# Tuning a minibinder against a Chromobacterium UspA domain

The target is a UspA domain-containing protein from Chromobacterium.

Target sequence: MLNKNVLVALADTHSKANARQLACELINDGHVKVFFIEFPASAKSGNQGIAKKYGDTLNAAISKMLEEHLDRDAARDRLDSGGYFTGLNKQDAQPNLLDLAALCIGKGVQVVACDLSPTDTMTKLDEIAPQYKPHSIHSVVEPWGLGVRDKYAASMIGNSLKTAKNVTAGKLMMWGANHLTLDESQATKGKSQEERLKDLETERGAKLLGQLIQDQGIQVQVLVP

Starting binder: MKRVEKKGNTTTLTVDEDGDKQIYIIKKKDGKYYIRVIHRGETKDYVNEYLLKLILFFYDVEL

In silico complex, binder last:
């Protein structure tokens, strides 16, 4: 059961289905009205694969499917044929992100992709971390890359939650655990939680994603399933 | 320029953008994906599924 005044943030570990299973349960319970996911907001696909046709971002495609009231199976087929989810996004540890997006559409739940694209991440890193220029795709998972992406995502989520239809909506997000939680290995090195959060902010140029959202006056509850 | 070579459980992606060559060696071992990045004379190793998804998505590669 979701409290409409709290954004629930599920910390996902890609090799384990725990967070995705809980997301599935919460969505099926009918209380989730908006679901924020770790997927590039501006990506129409970072590639133009031979069999893929592009005209819409994932967010635009989802909006159209919601307006059409597609059921889960039809939504899954359209998302799959659109080539939005490839590789590990269709991984064997179900439910995967494609499954969850299709489920949301079938239930009339808004899905919002709100990560910064790899290209835009590298461009932003050139601006704020010039000591590491030129940046490449692997920079996206380095600490400064995480920070840039998290600032963007927090802004996108904050803006979305301020719209009239989302202010009182049941709110869920799912994001990689390293964006939402401290590294457990550092707990054994004698540093306080406050010290570890300060170190993280120095390393990334940004607080944890949940904290960045909370800085905008939004209550966030991080769950590690 | 992009070149993909697959051999067994190993995929090697070579990208050369204006002389800035990057080599991604992706190997599946014991149910995990290992990524070795060779770039500007440095080698970095990752066990990071998100990075794998980004590489596959960004360069349009299928394992």
């Amino acid at each position: 059961m979701l409290n409409k005044n709290v954004l629930v943030a599920l910390a996902d570990t890609h090799s384990k289905a725990n967070a995705r299973q809980l997301a599935c349960e919460l969505i099926n319970d009918g209380h989730v009205k908006v679901f924020f996911i770790e997927f590039p907001a501006s990506a129409k696909s970072g590639n133009q694969g031979i069999a893929k046709k592009y005209g819409d971002t994932l967010n635009a495609a989802i909006s159209k499917m919601l307006e059409e009231h597609l059921d889960r199976d039809a939504a899954r087929d359209r998302l799959d044929s659109g080539g939005y989810f490839t590789g590990l996004n269709k991984q064997d540890a179900q439910p995967n992100l494609l499954d969850l997006a299709a489920l949301c559409i079938g239930k009339g739940v808004q899905v919002v992709a709100c990560d910064l694209s790899p290209t835009d991440t590298m461009t932003k890193l050139d601006e704020i971390a010039p000591q590491y220029k030129p940046h490449s795709i692997h920079s996206v998972v380095e600490p400064w890359g995480l920070g840039v992406r998290d600032k963007y995502a927090a802004s996108m989520i904050g803006n979305s939650l301020k719209t009239a239809k989302n202010v009182t909506a049941g709110k869920l997000m799912m994001w990689g655990a390293n964006h939402l939680t401290l590294d457990e290995s550092q707990a054994t090195k004698g540093k306080s939680q406050e010290e570890r959060l300060k170190d993280l902010e120095t390393e990334r140029g940004a607080k944890l994603l949940g904290q960045l959202i909370q800085d905008q006056g939004i209550q966030v509850q991080v769950l590690v399933p | 320029m992009k070149r993909v070579e697959k051999k067994g459980n190993t995929t090697t992606l070579t990208v050369d953008e204006d002389g800035d060559k990057q080599i991604y060696i992706i190997k599946k071992k014991d149910g995990k994906y290992y990524i070795r990045v060779i770039h500007r004379g440095e080698t970095k190793d990752y066990v990071n599924e998100y990075l794998l998804k980004l590489i596959l998505f960004f360069y349009d590669v299928e394992l």

All structures and shifts in binding below are computational predictions, not experimental observations.

## Design 1: Leu51Lys and Lys53Gln

In the binder's helix, Leu51 lay against the target's His138 and Val141, and Lys53 against its Leu88. After Leu51Lys and Lys53Gln, predicted affinity was lower, so the starting binder remained the incumbent.

No reliable pose emerged. Putting a charge against Val141 may have been costly, but neither change was tested alone.

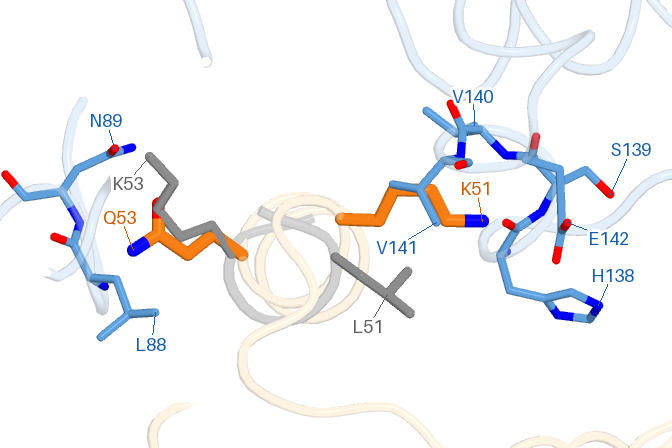
Leu51Lys and Lys53Gln overlaid on the earlier pose near target Leu88, His138 and Val141, with old side chains gray, new ones orange and target residues blue. In every panel, a dashed line is a polar contact in that particular model; some don't hold up in repeat predictions, and the text doesn't count them.

## Design 2: Phe57Trp

Further along the helix, Phe57 touched the target's Phe39 and Ala43. The predicted affinity conferred by Phe57Trp exceeded the incumbent's, and the change was kept.

The tryptophan met target Gly49 and Pro118 instead, while binder Gln22 gained a hydrogen bond to target Ser136. The larger ring probably covered more surface, and proline is a good partner for an aromatic face.

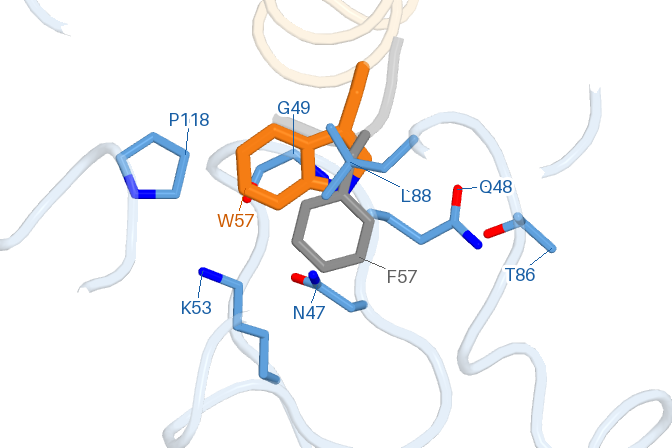
Phe57Trp with nearby target residues including Gly49 and Pro118.

## Design 3: Asp60Glu

Asp60, in the loop after the binder's helix, had no stable target contact in the incumbent. Asp60Glu left predicted binding about where it was and was not adopted.

The glutamate reached target Gln48, but extra length with the same charge apparently added little.

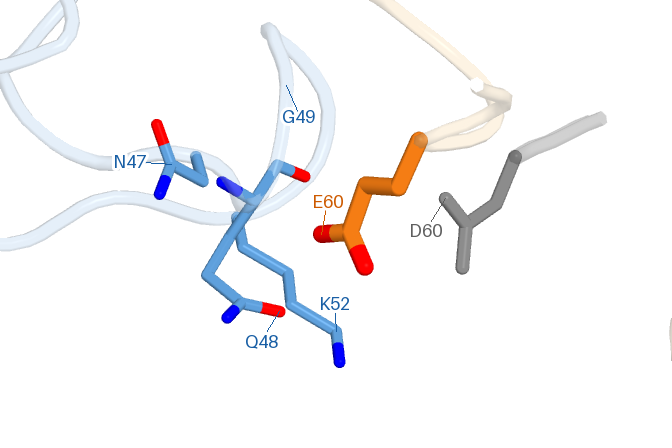
Asp60Glu beside target Asn47, Gln48, Gly49 and Lys52.

## Design 4: Lys21Gln

Lys21, on the binder's third strand, made no lasting contact with the target. The binder with Lys21Gln was expected to bind about as avidly as the incumbent, which stayed.

The glutamine also stayed clear of the target. Binder Trp57 picked up contacts with target Phe39, Ala43 and Tyr84, to no evident benefit.

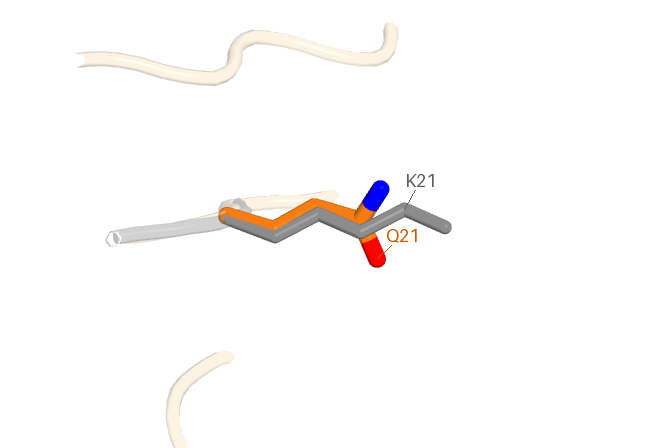
Lys21Gln, with the old binder overlaid on the new pose and no target residue near enough to draw.

## Design 5: Lys53Glu and Leu54Ala

Binder Lys53 touched target Leu88 and formed a salt bridge with Asp92, while its helix neighbour Leu54 contacted target Pro118, Ile137 and Val140. In summary, Lys53Glu with Leu54Ala was a predicted improvement, and both were carried forward.

Glu53 lay along target Gly87 and Leu88 and hydrogen-bonded to the Leu88 backbone. Ala54 kept Pro118 and Ile137, and binder Tyr50 took over Val140. A backbone anchor and a smaller side chain may have seated the helix better, though the credit cannot be divided.

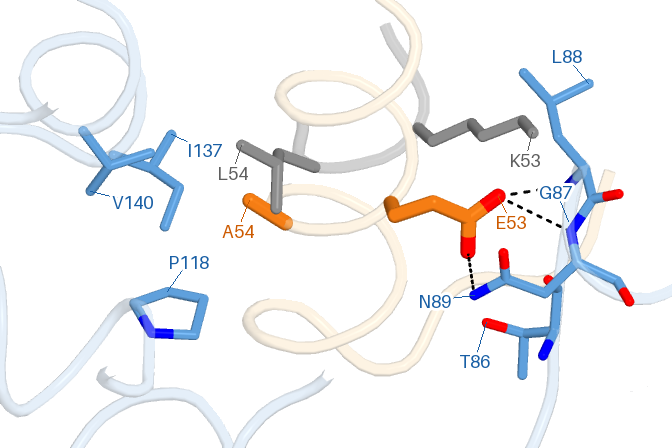
Lys53Glu and Leu54Ala among target Gly87, Leu88, Pro118, Ile137 and Val140.

## Design 6: Asn48Asp and Leu51Ile

Asn48, in the loop before the binder's helix, only grazed target Val141, and Leu51 rested on target His138 and Val141. The thing to know about Asn48Asp with Leu51Ile is that it strengthened the modelled interaction, making this the incumbent.

Asp48 settled against target His14, Ser15 and Leu88, while Ile51 kept the leucine's partners. Binder Lys28 gained a salt bridge to target Asp92, and binder His39 a hydrogen bond to target His138. The better-engaged loop is a plausible cause, but isoleucine's shape could also have contributed.

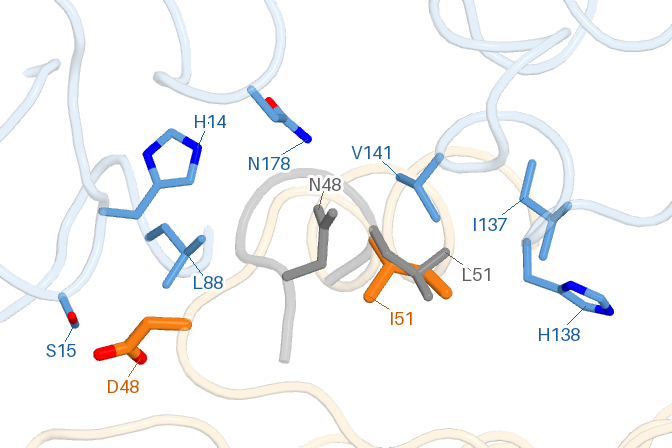
Asn48Asp and Leu51Ile near target His14, Ser15, Leu88, His138 and Val141.

## Design 7: Ile51Leu and Glu53Ser

Binder Ile51 sat on target His138 and Val141, and Glu53 hydrogen-bonded to target Thr86 and the Leu88 backbone. After Ile51Leu and Glu53Ser, computed affinity fell, and both were dropped.

Leu51 held the same partners, but Ser53 merely brushed Leu88, and the binder's Lys28 lost its salt bridge. Serine was probably too short for glutamate's hydrogen bonds, although the paired change leaves that unproven.

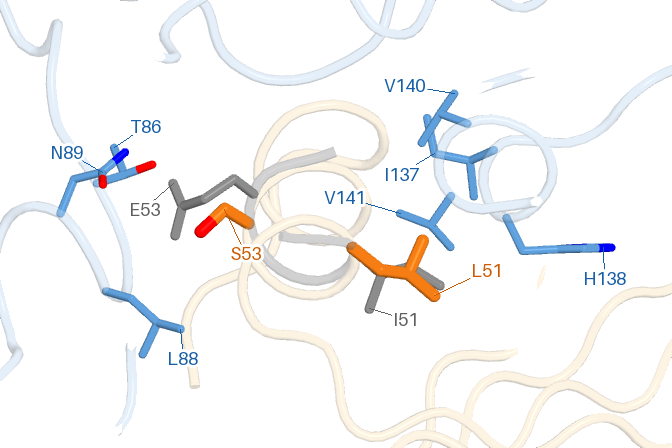
Ile51Leu and Glu53Ser near target Thr86, Leu88, His138 and Val141.

## Design 8: Asp60Asn

In the incumbent, binder Asp60 now formed a salt bridge with target Lys52. The predicted affinity conferred by Asp60Asn trailed the incumbent's, so aspartate stayed.

Asn60 lost the bridge and only skimmed target Asn47. Since glutamate had been tolerated earlier, the negative charge seems to have mattered more than length.

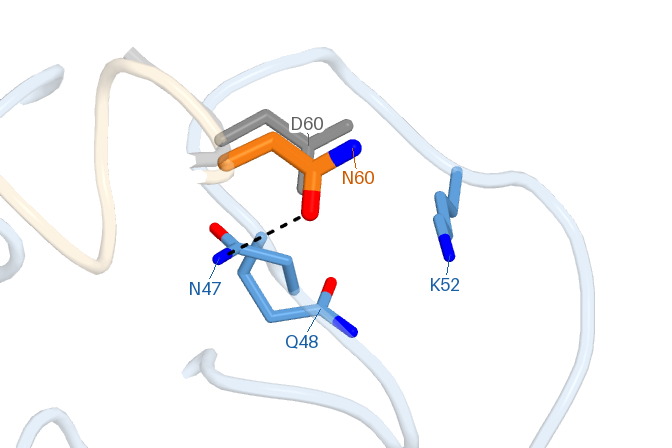
Asp60Asn beside target Asn47, Gln48 and Lys52.

## Design 9: Asp20Pro and Ala54Lys

Asp20, on the binder's third strand, lightly touched target Pro134 and Ser136, and Ala54 contacted target Pro118 and Ile137. What Asp20Pro with Ala54Lys did to predicted binding was weaken it, and neither was kept.

Pro20 leaned on Pro134. Lys54 formed salt bridges with target Glu38 and Asp115 but came close to the positive Arg149. The pose shifted, costing binder Tyr24 its contact with target His138 and binder His39 its hydrogen bond there. Charge repulsion, crowding or a proline-distorted strand could each have outweighed the new bridges.

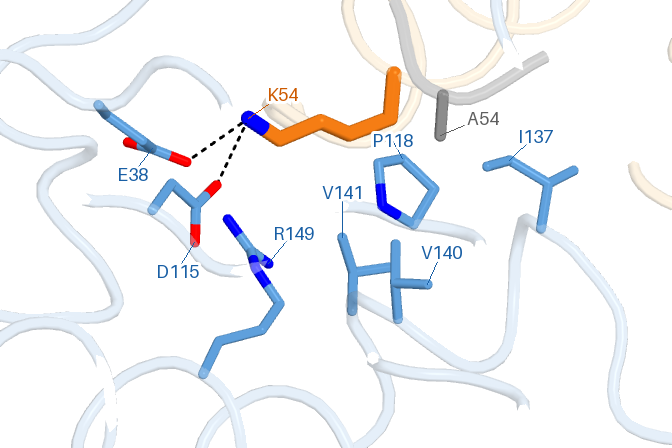
Ala54Lys among target Glu38, Asp115, Ile137, Val140 and Arg149.

## Design 10: Asp48Phe

The binder's loop residue Asp48 lay against target His14, Ser15 and Leu88. The binder with Asp48Phe was expected to bind far less avidly than the incumbent and was discarded.

Phenylalanine touched the same residues, but binder Lys28 lost target Asp92 and binder Ala54 lost target Pro118. This partly polar spot may suit a small carboxylate better than a bulky ring, though the contacts hardly explain so large a drop.

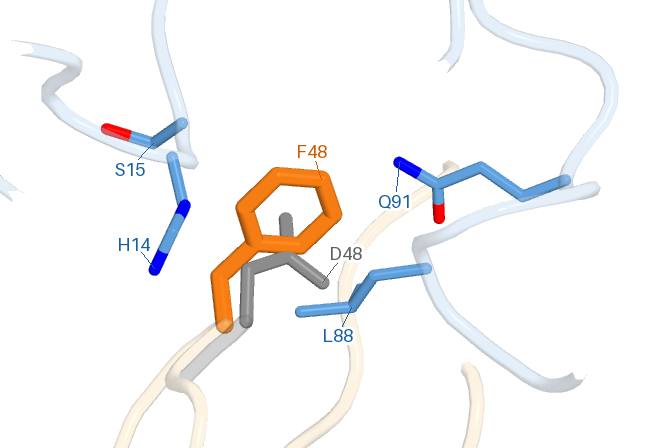
Asp48Phe next to target His14, Ser15, Leu88 and Gln91.

## Design 11: Trp57Asp and Phe58Gln

In the binder's helix, Trp57 covered target Ala43, Ser117, Pro118 and Thr119, and Phe58 met target Thr119, Met122 and Ile137. In summary, Trp57Asp with Phe58Gln was a large predicted setback, and the incumbent stood.

Asp57 made only glancing contacts, and Gln58 kept just Ile137. Replacing both rings with polar groups probably gave up too much nonpolar packing, but this pair could not show which loss mattered.

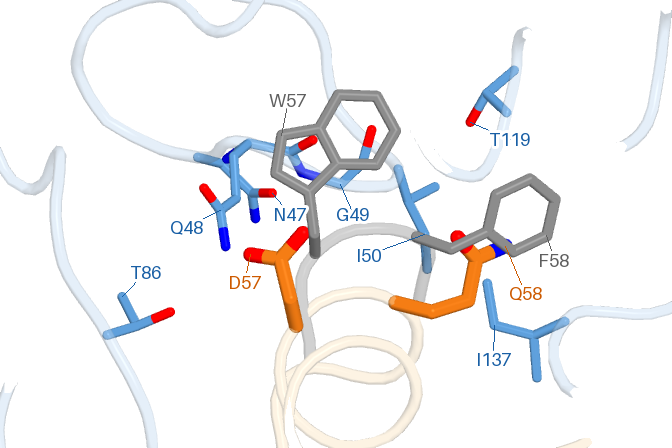
Trp57Asp and Phe58Gln near target Asn47, Gln48, Gly49, Thr86, Thr119 and Ile137.

## Design 12: Phe58Gly

Here binder Phe58, with its contacts to target Thr119, Met122 and Ile137, was replaced alone. The thing to know about Phe58Gly is that it strengthened the predicted interaction, so it joined the incumbent.

Gly58 scarcely touched the target, but binder Trp57 gained a contact with target Lys44, and binder Asp60 a salt bridge to that lysine. Removing the side chain may have let the end of the helix settle better. The ring at 58 was evidently dispensable, which points to Trp57 as the likelier loss in design 11.

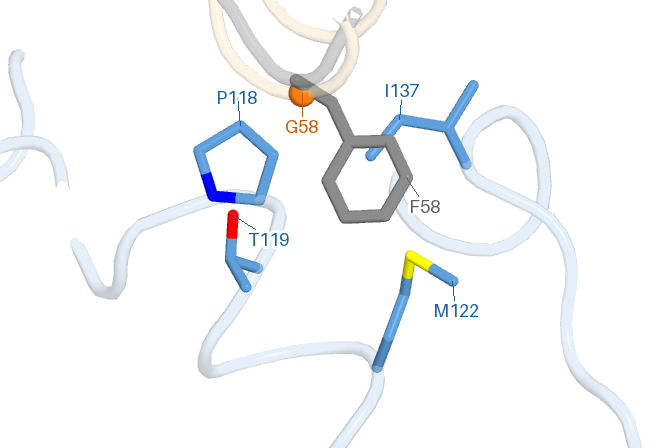
Phe58Gly facing target Pro118, Thr119, Met122 and Ile137.

## Design 13: Lys44Tyr and Gly58Asn

The binder's own Lys44, on its fifth strand, formed a salt bridge with target Glu142, while Gly58 sat loosely by target Thr119 and Ile137. After Lys44Tyr and Gly58Asn, predicted affinity was lower, and neither was retained.

Tyr44 lay against target His138 with the bridge gone. Asn58 touched target Pro118 and Ile137 and hydrogen-bonded to Thr119. Either the lost charge pair or the refilled space at 58 could have been responsible.

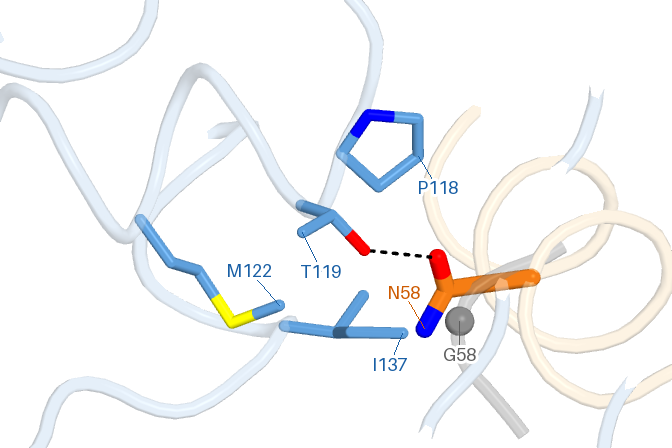
Gly58Asn facing target Pro118, Thr119, Met122 and Ile137.

## Design 14: Gly19Asn

Gly19, in a binder loop, had no regular target contact. The computed affinity conferred by Gly19Asn roughly equalled the incumbent's, and glycine stayed.

The asparagine found no partner either, as expected for a position outside the interface.

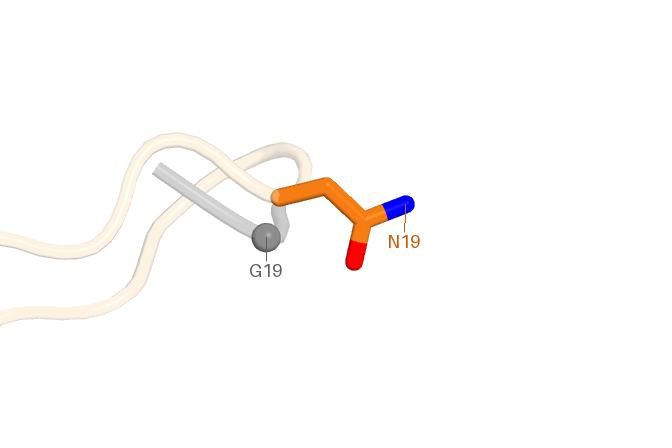
Gly19Asn, with no target residue close enough to show.

## Design 15: Glu53Thr

Binder Glu53 ran along target Gly87 and Leu88, hydrogen-bonding to Thr86 and the Leu88 backbone. What Glu53Thr did to modelled binding was weaken it greatly, so glutamate remained.

Thr53 only grazed target Leu88 and Asn89, and binder Trp57 lost target Ser117 and Pro118. Like serine, threonine probably lacked the reach for those hydrogen bonds, and its branched side chain is also less suited to a helix.

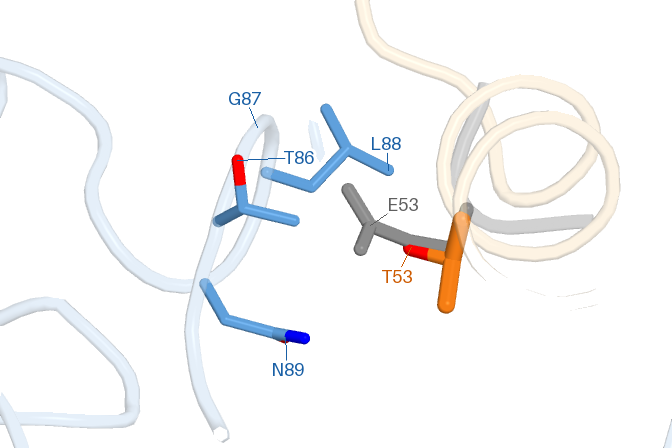
Glu53Thr beside target Thr86, Gly87, Leu88 and Asn89.

## Design 16: Lys21Gln

Binder Lys21, still without a stable target contact, was changed again in the newer incumbent. The binder with Lys21Gln was predicted to bind about as avidly, and the change was not kept.

Glutamine again found no partner, suggesting that the charge here mattered little.

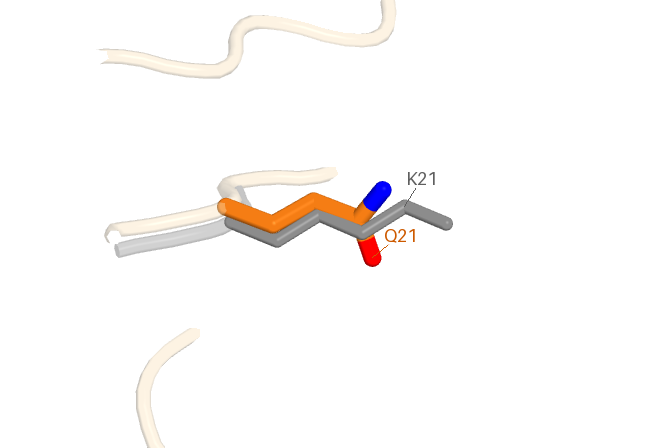
Lys21Gln, with no target residue within drawing distance.

## Design 17: Tyr33Trp

Tyr33, on the binder's fourth strand, rested against target Gly87. In summary, Tyr33Trp was close to neutral in the prediction, and tyrosine stayed.

The tryptophan touched target Leu88 instead, apparently trading one contact for a comparable one.

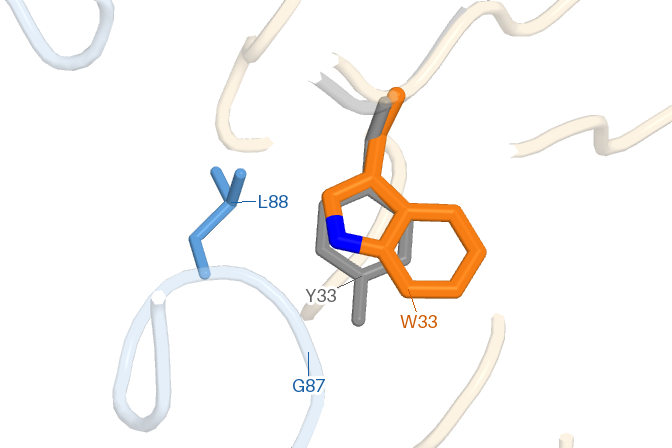
Tyr33Trp beside target Gly87 and Leu88.

## Design 18: Glu49Tyr

Glu49, just before the binder's helix, made only faint contact with target His14 and Leu88. The thing to know about Glu49Tyr is that it sharply weakened the predicted interaction, and it was not adopted.

No dependable pose was obtained, and the glutamate's light contacts do not explain why. A bulky ring may have disturbed this loop, as seemed possible at 48.

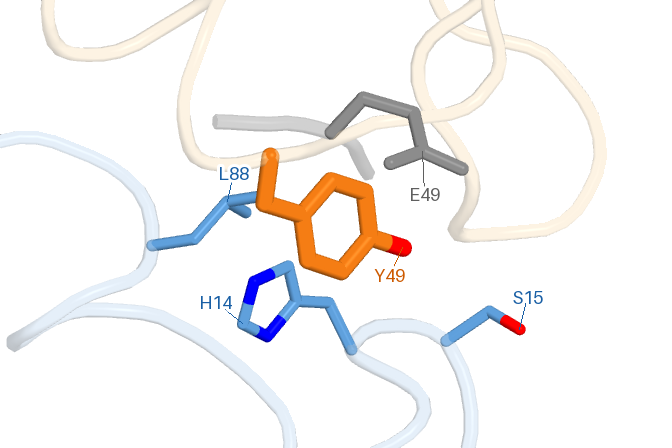
Glu49Tyr near target His14, Ser15 and Leu88.

## What this target wants from a binder

The best overall was design 12, carrying Asn48Asp, Leu51Ile, Lys53Glu, Leu54Ala, Phe57Trp and Phe58Gly. It was predicted to bind far better than the starting binder, with a confidently modelled interface.

Final binder: MKRVEKKGNTTTLTVDEDGDKQIYIIKKKDGKYYIRVIHRGETKDYVDEYILEAILWGYDVEL

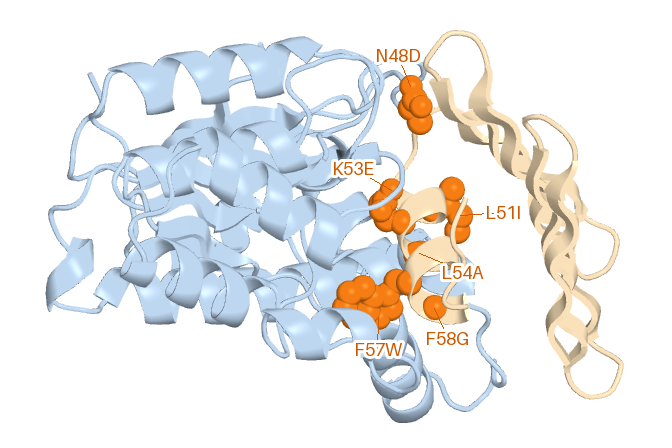
The whole final complex, with the target pale blue, the binder pale orange and side chains that differ from the start as orange spheres.

The predictions favor an interface built around the binder's helix. It wants tryptophan at 57, across target Phe39, Pro40, Ala43 and Pro118, and glutamate at 53, reaching target Thr86 and the Leu88 backbone. They also favor an aliphatic residue at 51 against target His138 and Val141, alanine at 54 and glycine at 58, although 51 and 54 were only changed in pairs. Tyr50, never varied, contacts target Glu38, Asp115, Val141 and Arg149.

Around that core, the models favor aspartate at 48 and a negative charge at 60. The binder's strands add Tyr24, Val37 and His39 around target His138, plus salt bridges from Lys28 to target Asp92 and Lys44 to target Glu142. Binder positions 19 and 21 tolerated the polar changes tried, and 33 took either tyrosine or tryptophan.

The predictions argue against aromatic residues at 48 or 49, short hydroxyl side chains at 53 and removing the charge at 60. Less certainly, they disfavor lysine at 51 or 54 and giving up the ring at 57.